# Nanobody substitutions at the interface with a KTSC domain-containing protein

The target was a bacterial KTSC domain-containing protein.

Target sequence: MTIEWINVRSSAIRKIGYDSSSSRMYIDFEDSDPYYTYCGVPQDVFSAFVTAQSVGSHYHQYIKDRYDC

Starting nanobody, numbered sequentially along the chain: QVQLQESGGGLVQAGGSLRLSCAASGNISYRSYMGWYRQAPGKERELVASIFEDGNTIYADSVKGRFTISRDNAKNTVYLQMNSLKPEDTAVYYCAAIYFIPIDREQKTYVRYFYWGQGTQVTVSS

Predicted complex (target, then binder):
């Protein structure tokens, strides 16, 4: 398992991790929970997320409640 | 530092076409994405299209099939071909370079930085 971590410097999200071998994504929210885990995340979904100008807004519009394990 | 210069915006009738260009200068040797973002009045800046160094592309759903991003590596320039334009495409279009700079290569940890152009206005009349 090799996770790629992107520090995104958002007020709501500290970093986003992705494991392409399992299509799992991990979000480290600023409010100190460990990682939230998401499943079935295609590579292009992760790439769009980490290139969004507003990671918080992107999460709410496109990620939240869509990739629950 | 990266400097980005956009050109190609303007006024066009619905159904028409425009081609935007963005020339990048400066240090772009890190793993990077280049792309086009747009911002309409009263809305947040949104991704339109990105192109990765390996040639992979990402498009917003609203522009798929109508817009094409491409890159000329010799000129370090990205292009956005915009066809079948609609009034809702009206916005300021910004070129961006997004760098992923390693802070721990062994653990594959990166930090991202955005560099923005000045923006070019695209107006689509009905």
């Amino acid at each position: 398992m090799t996770i790629e971590w992107i520090n995104v410097r958002s007020s709501a999200i500290r970093k986003i991790g992705y494991d392409s071998s399992s299509s799992r994504m991990y979000i480290d929210f600023e409010d100190s929970d460990p990682y939230y885990t998401y499943c079935g995340v295609p590579q292009d979904v992760f790439s769009a997320f980490v290139t969004a100008q507003s990671v918080g807004s992107h999460y709410h519009q496109y990620i939240k409640d869509r990739y629950d394990c | 530092q990266v400097q980005l210069q956009e050109s190609g915006g303007g006024l066009v009738q619905a159904g028409g076409s425009l081609r935007l260009s963005c020339a990048a200068s400066g240090n772009i040797s890190y793993r990077s994405y280049m792309g086009w973002y747009r911002q309409a009045p009263g809305k947040e800046r949104e991704l339109v299209a990105s192109i990765f160094e390996d040639g992979n592309t990402i498009y917003a759903d609203s522009v798929k099939g109508r817009f094409t991003i491409s890159r000329d590596n010799a000129k370090n320039t990205v292009y956005l071909q915009m066809n079948s334009l609609k009034p809702e495409d009206t916005a300021v279009y910004y070129c961006a370079a997004i760098y992923f700079i390693p802070i721990d290569r062994e653990q594959k940890t990166y930090v991202r930085y955005f560099y923005w152009g000045q923006g070019t206005q695209v107006t689509v009349s009905s």

All structures and binding effects were computed rather than measured.

## Contacts around the target's helix and strand

The first step, I98H in CDR3, gave a variant predicted to bind far worse than the baseline, which was the starting nanobody. Binder I98 had rested against T51 in a target helix, whereas the histidine variant could not be placed reliably on the target. A polar ring was probably a poor substitute for a branched hydrocarbon at this contact.

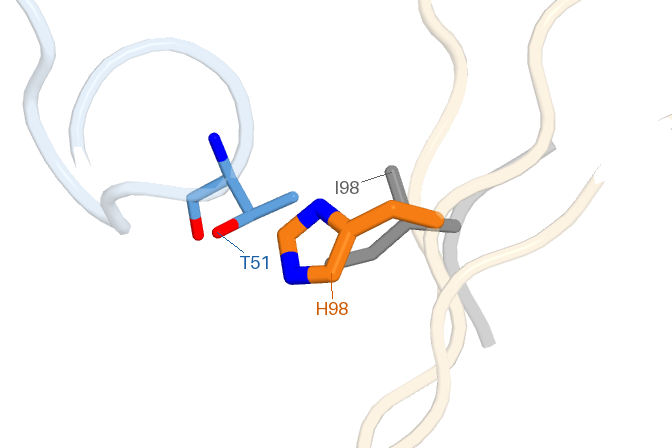
Close-up of I98H beside target T51, with the old side chain in gray, the new one in orange and target residues in blue. Each close-up shows one of several predicted models, with close polar atoms joined by dashes; the description keeps to bonds found in a majority of the models.

With Y110F, also in CDR3, the nanobody was predicted to bind about as tightly as the baseline. Like tyrosine, phenylalanine lay against E4 and I6 of the target strand and formed backbone hydrogen bonds with W5 and N7, although binder V111 lost contact with target N7. The hydroxyl therefore appeared dispensable, and the baseline was unchanged.

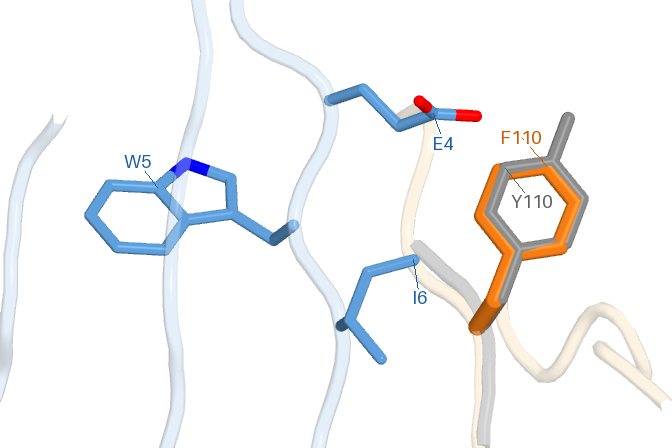
Y110F with target residues E4, W5 and I6.

For F52Y in CDR2, the predicted change in binding was a large decrease. Binder F52 had packed against S47 in the target helix, and adding a hydroxyl left the complex without a dependable pose. The extra group may have been crowded or buried without a partner, but the contacts did not establish the cause. Phenylalanine was retained.

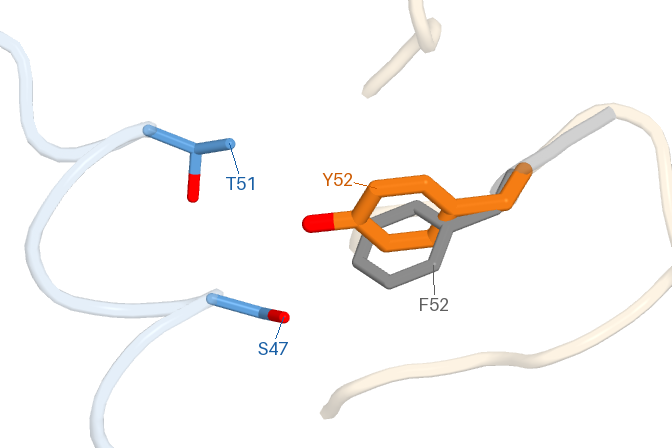
F52Y near target S47 and T51, with the variant overlaid on the earlier design's pose.

The CDR1 variant R31P was modelled as roughly equal to the baseline as a binder. Arginine had formed a salt bridge with target E4, while proline made no persistent contact. That charge pair evidently contributed little, perhaps because surrounding water competed for both partners. The substitution was not carried forward.

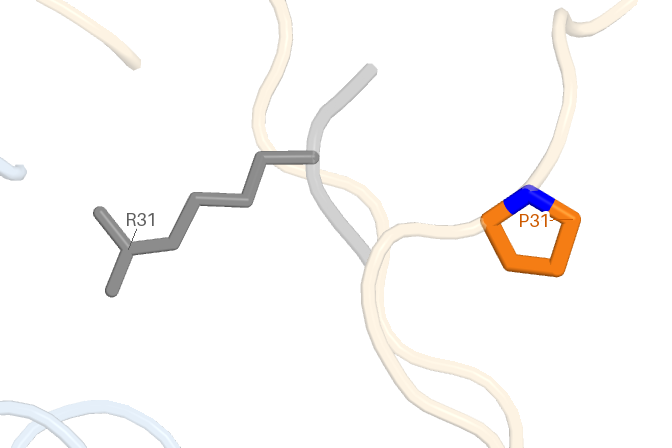
R31P, with the old binder overlaid on the new pose and no target residue near enough to be drawn.

## The CDR3 region and the flanking loops

T109M/R112M was predicted to loosen binding greatly. Binder T109 had lain against target W5. Binder R112 had linked two parts of the target, packing against I6 and V8, pairing its backbone with N7, and hydrogen bonding to the backbone of V50 and A52 where the helix ended. The double variant had no reliable pose and was set aside. Methionine could not supply arginine's side-chain hydrogen bonds, a plausible cause, although the two substitutions were not separated.

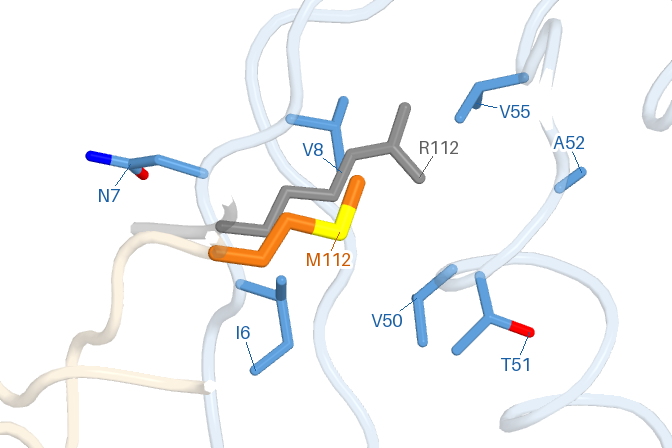
R112M among target residues I6, N7, V8, V50, T51, A52 and V55.

Y113E in CDR3 produced an increase in predicted binding and became the baseline. Both tyrosine and glutamate made only glancing contact with target R9, so no new direct interaction accounted for the gain. A negative charge near that arginine may nevertheless have provided attraction at a distance.

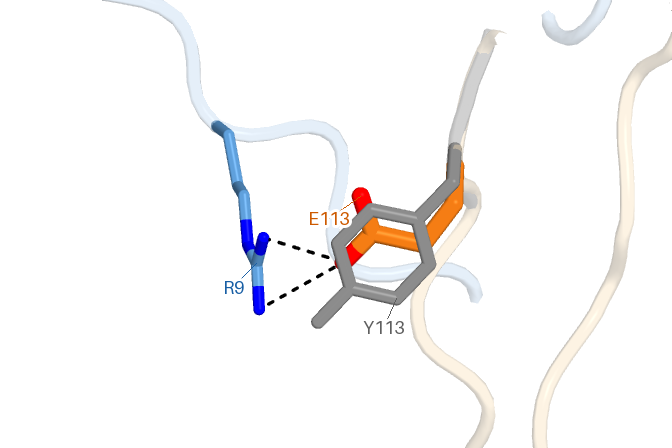
Y113E beside target R9.

The R31H/I58Q variant was predicted to be a far worse binder than this baseline and was not kept. Binder R31 had been paired with target E4, and I58 in CDR2 had covered S47 and A48 on the target helix. Neither replacement held a lasting contact. Since R31P had removed the salt bridge with little effect, the polar glutamine at 58 was the likelier cause, though it was not tested alone.

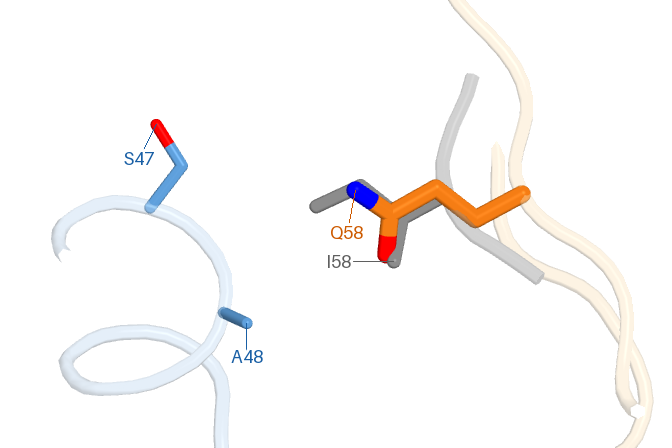
I58Q with target S47 and A48.

With R112D, binding was expected to be much looser, and the baseline stood. In that baseline, the arginine contacted target I6, N7 and V8 and hydrogen bonded to the backbone of V50, A52 and Q53. No credible pose emerged with aspartate. Backbone carbonyls at the end of a helix favor a positively charged hydrogen-bond donor, so a short, negative side chain probably lacked both the reach and the chemistry required.

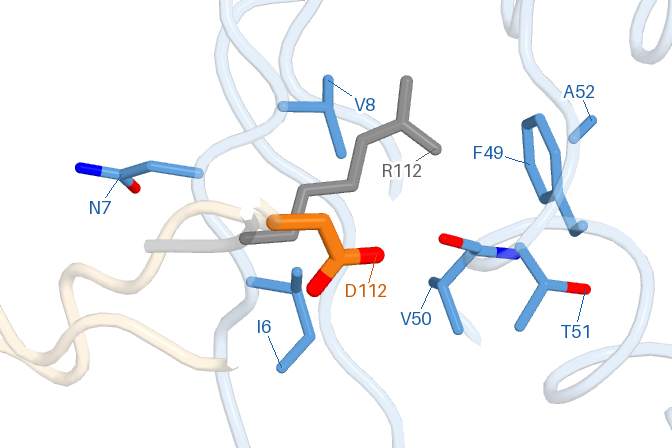
R112D near target I6, N7, V8, V50 and A52, with the variant overlaid on the earlier design's pose.

## Along the target strand

For Y110H, computed binding decreased, and the substitution was dropped. Histidine preserved the packing against target E4 and I6 and the backbone pairing with W5 and N7, and it added a hydrogen bond to E4. Elsewhere, binder F100 gained contact with target T51, but binder Y37 lost its hydrogen bond to the T51 backbone, and binder R45 and I58 parted from target Q53 and S47, respectively. The smaller, more polar ring may have seated the nanobody less well, outweighing the new bond.

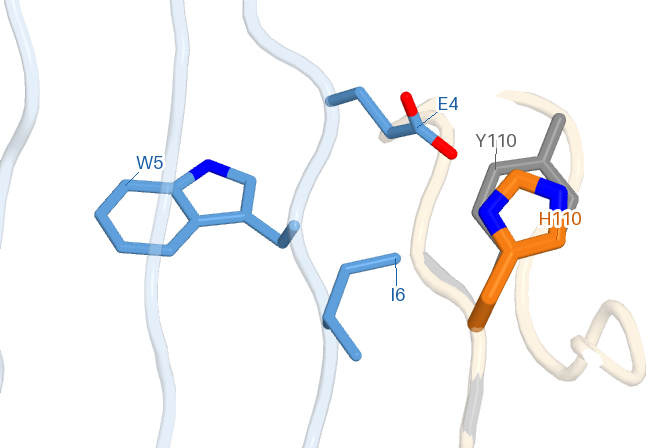
Y110H with target E4, W5 and I6.

The Y110A variant was predicted to bind far worse than the baseline and was also discarded. The backbone hydrogen bonds to target W5 and N7 survived, but packing against E4 and I6 disappeared and the pose shifted. Together with the phenylalanine and histidine results, this suggested that backbone pairing needed the support of a large, mostly nonpolar ring.

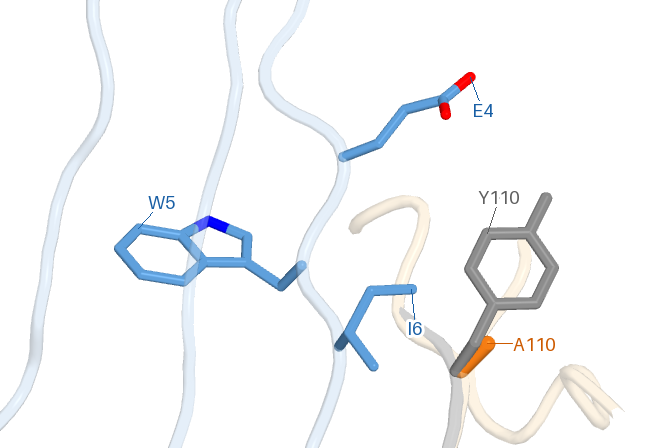
Y110A with target E4, W5 and I6.

With T109S, the nanobody was expected to bind about as tightly as the baseline. Threonine's packing against target W5 gave way to a hydrogen bond from serine to target N7, and binder Y110 gained a further hydrogen bond to N7 involving the backbone. The polar gains may have offset the lost methyl group. Threonine stayed in place.

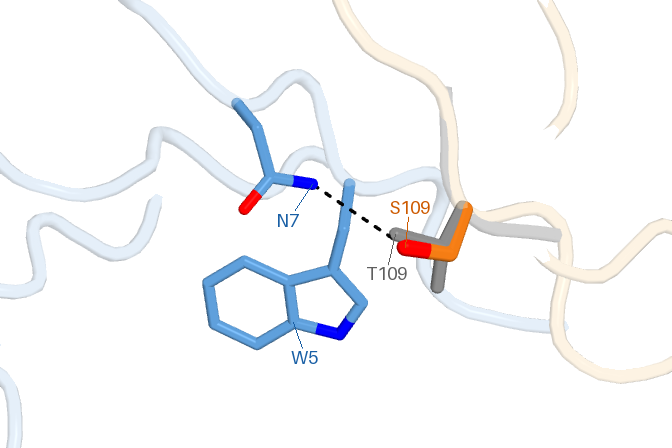
T109S beside target W5 and N7.

K108R/Y110W, both in CDR3, increased predicted binding and was adopted as the baseline. Arginine kept lysine's contact with target T2 and its backbone hydrogen bond with W5. Tryptophan kept tyrosine's packing against target E4 and I6 and its backbone pairing with W5 and N7. Because the partners were unchanged, the contacts did not explain the gain. The broader indole and guanidinium groups may have covered the same surface more fully, but neither could be credited separately.

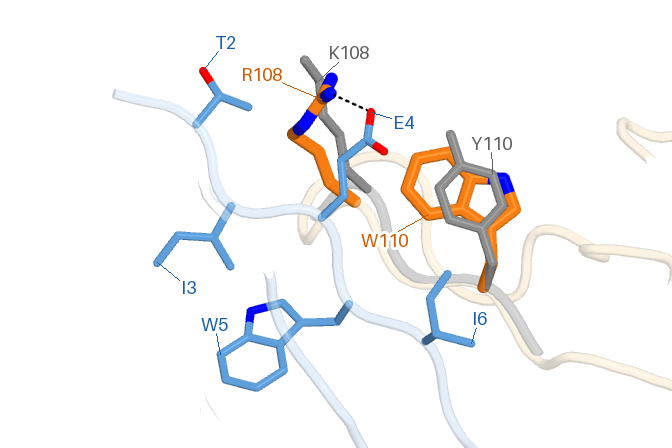
K108R/Y110W along target residues T2, I3, E4, W5 and I6.

The R108H/R112Y variant was modelled as a far worse binder than the new baseline and was rejected. Binder R108 had engaged target T2 and W5, while R112 had spanned the target strand and the end of the helix. With both replaced, the position of the nanobody became uncertain. A rigid, neutral tyrosine was unlikely to reproduce the hydrogen bonds of R112, in keeping with the methionine and aspartate variants, but H108 may also have contributed.

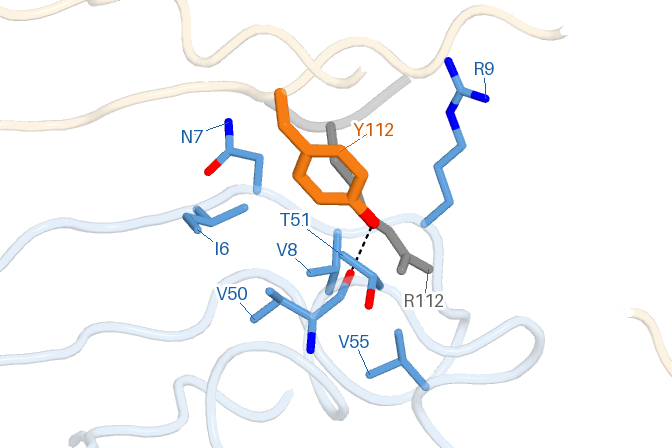
R112Y among target residues I6, N7, V8, R9, V50, T51 and V55.

## The helix face and the edges of CDR3

I58L/E113K was predicted to loosen binding and was not retained. At binder position 58, isoleucine's contacts with target S47 and T51 were replaced by leucine's with D44, S47 and A48. Binder E113, which formed a salt bridge with target R9 in this baseline, became a lysine with no sustained contact. Like charges probably repelled there, consistent with the predicted gain from Y113E, though the altered helix packing could have shared the cost.

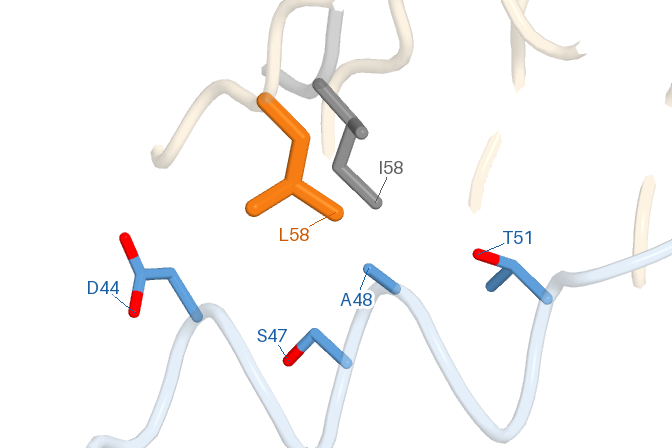
I58L with target D44, S47, A48 and T51.

For I58V alone, the predicted change in binding was a decrease, so isoleucine remained. Valine touched target S47 and A48, whereas isoleucine in the baseline had reached S47 and T51. With the glutamine and leucine variants, this suggested that the helix face favored isoleucine's particular length and branching, and that hydrophobicity alone was insufficient.

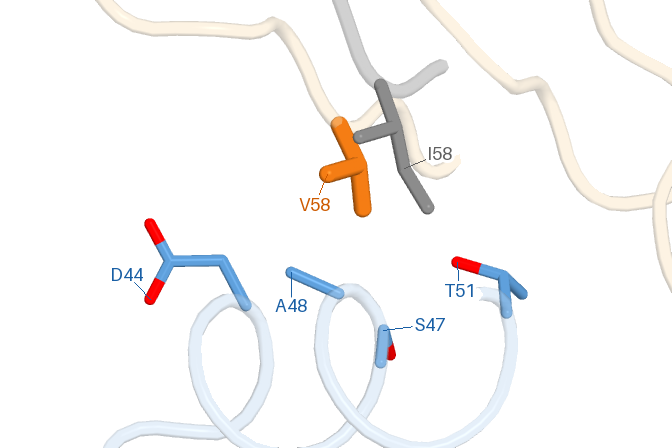
I58V with target D44, S47, A48 and T51.

The CDR3 variant Y99E was predicted to be a better binder than the baseline and was carried forward. Neither tyrosine nor glutamate made consistent contact with the target. In the binder framework, however, Y37 gained packing against target Q53, and E44 recovered a hydrogen bond to target S57 that had been present in the starting complex. The effect was probably indirect, perhaps through the shape of CDR3, and its mechanism remained unresolved.

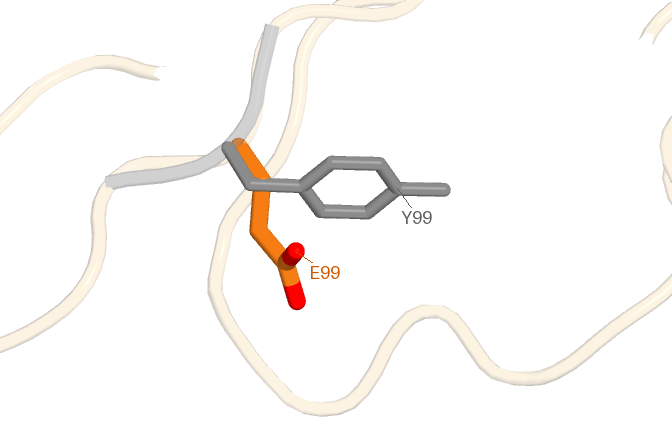
Y99E, with no target residue near enough to be drawn.

## The resulting interface

The best design combined Y99E, K108R, Y110W and Y113E. It was predicted to bind far better than the starting nanobody, with a confidently modelled interface in which binder R108 also formed a salt bridge with target E4.

Final nanobody: QVQLQESGGGLVQAGGSLRLSCAASGNISYRSYMGWYRQAPGKERELVASIFEDGNTIYADSVKGRFTISRDNAKNTVYLQMNSLKPEDTAVYYCAAIEFIPIDREQRTWVREFYWGQGTQVTVSS

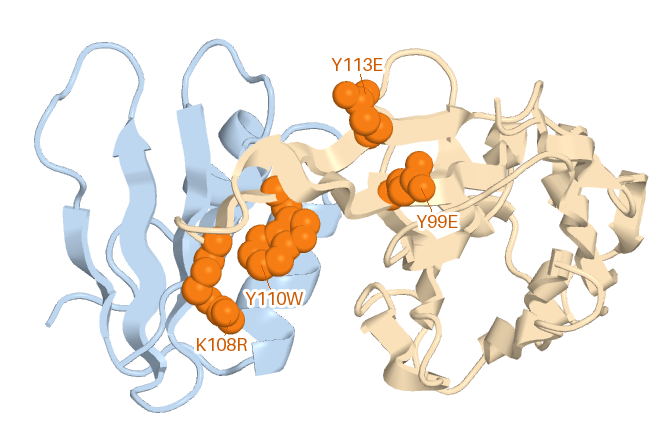
The whole final complex, with the target in pale blue, the binder in pale orange and side chains that differed from the start as orange spheres.

The predictions favored a binder that paired its CDR3 backbone with target W5 and N7, through positions 108, 110 and 112, while covering the adjacent helix. Position 110 needed a large aromatic ring over target E4 and I6. Tyrosine and phenylalanine were comparable, and tryptophan was favored in combination with R108. Position 112 called for arginine, reaching past target I6 and V8 to the backbone at the helix end. An acidic residue at 113 suited target R9, and glutamate at 99 helped without direct contact.

On the helix side, the models favored keeping binder I58, I98 and F52, with Y33 and F100 adding coverage and framework residues Y37, E44 and W116 engaging target T51, Q53 and S57. Binder positions 31 and 109 tolerated proline and serine, respectively. The changes to avoid, on these predictions, were replacing R112, shrinking the ring at 110, shortening I58, adding polar groups at 52 or 98 and, less certainly, placing glutamine at 58 or a positive charge opposite target R9.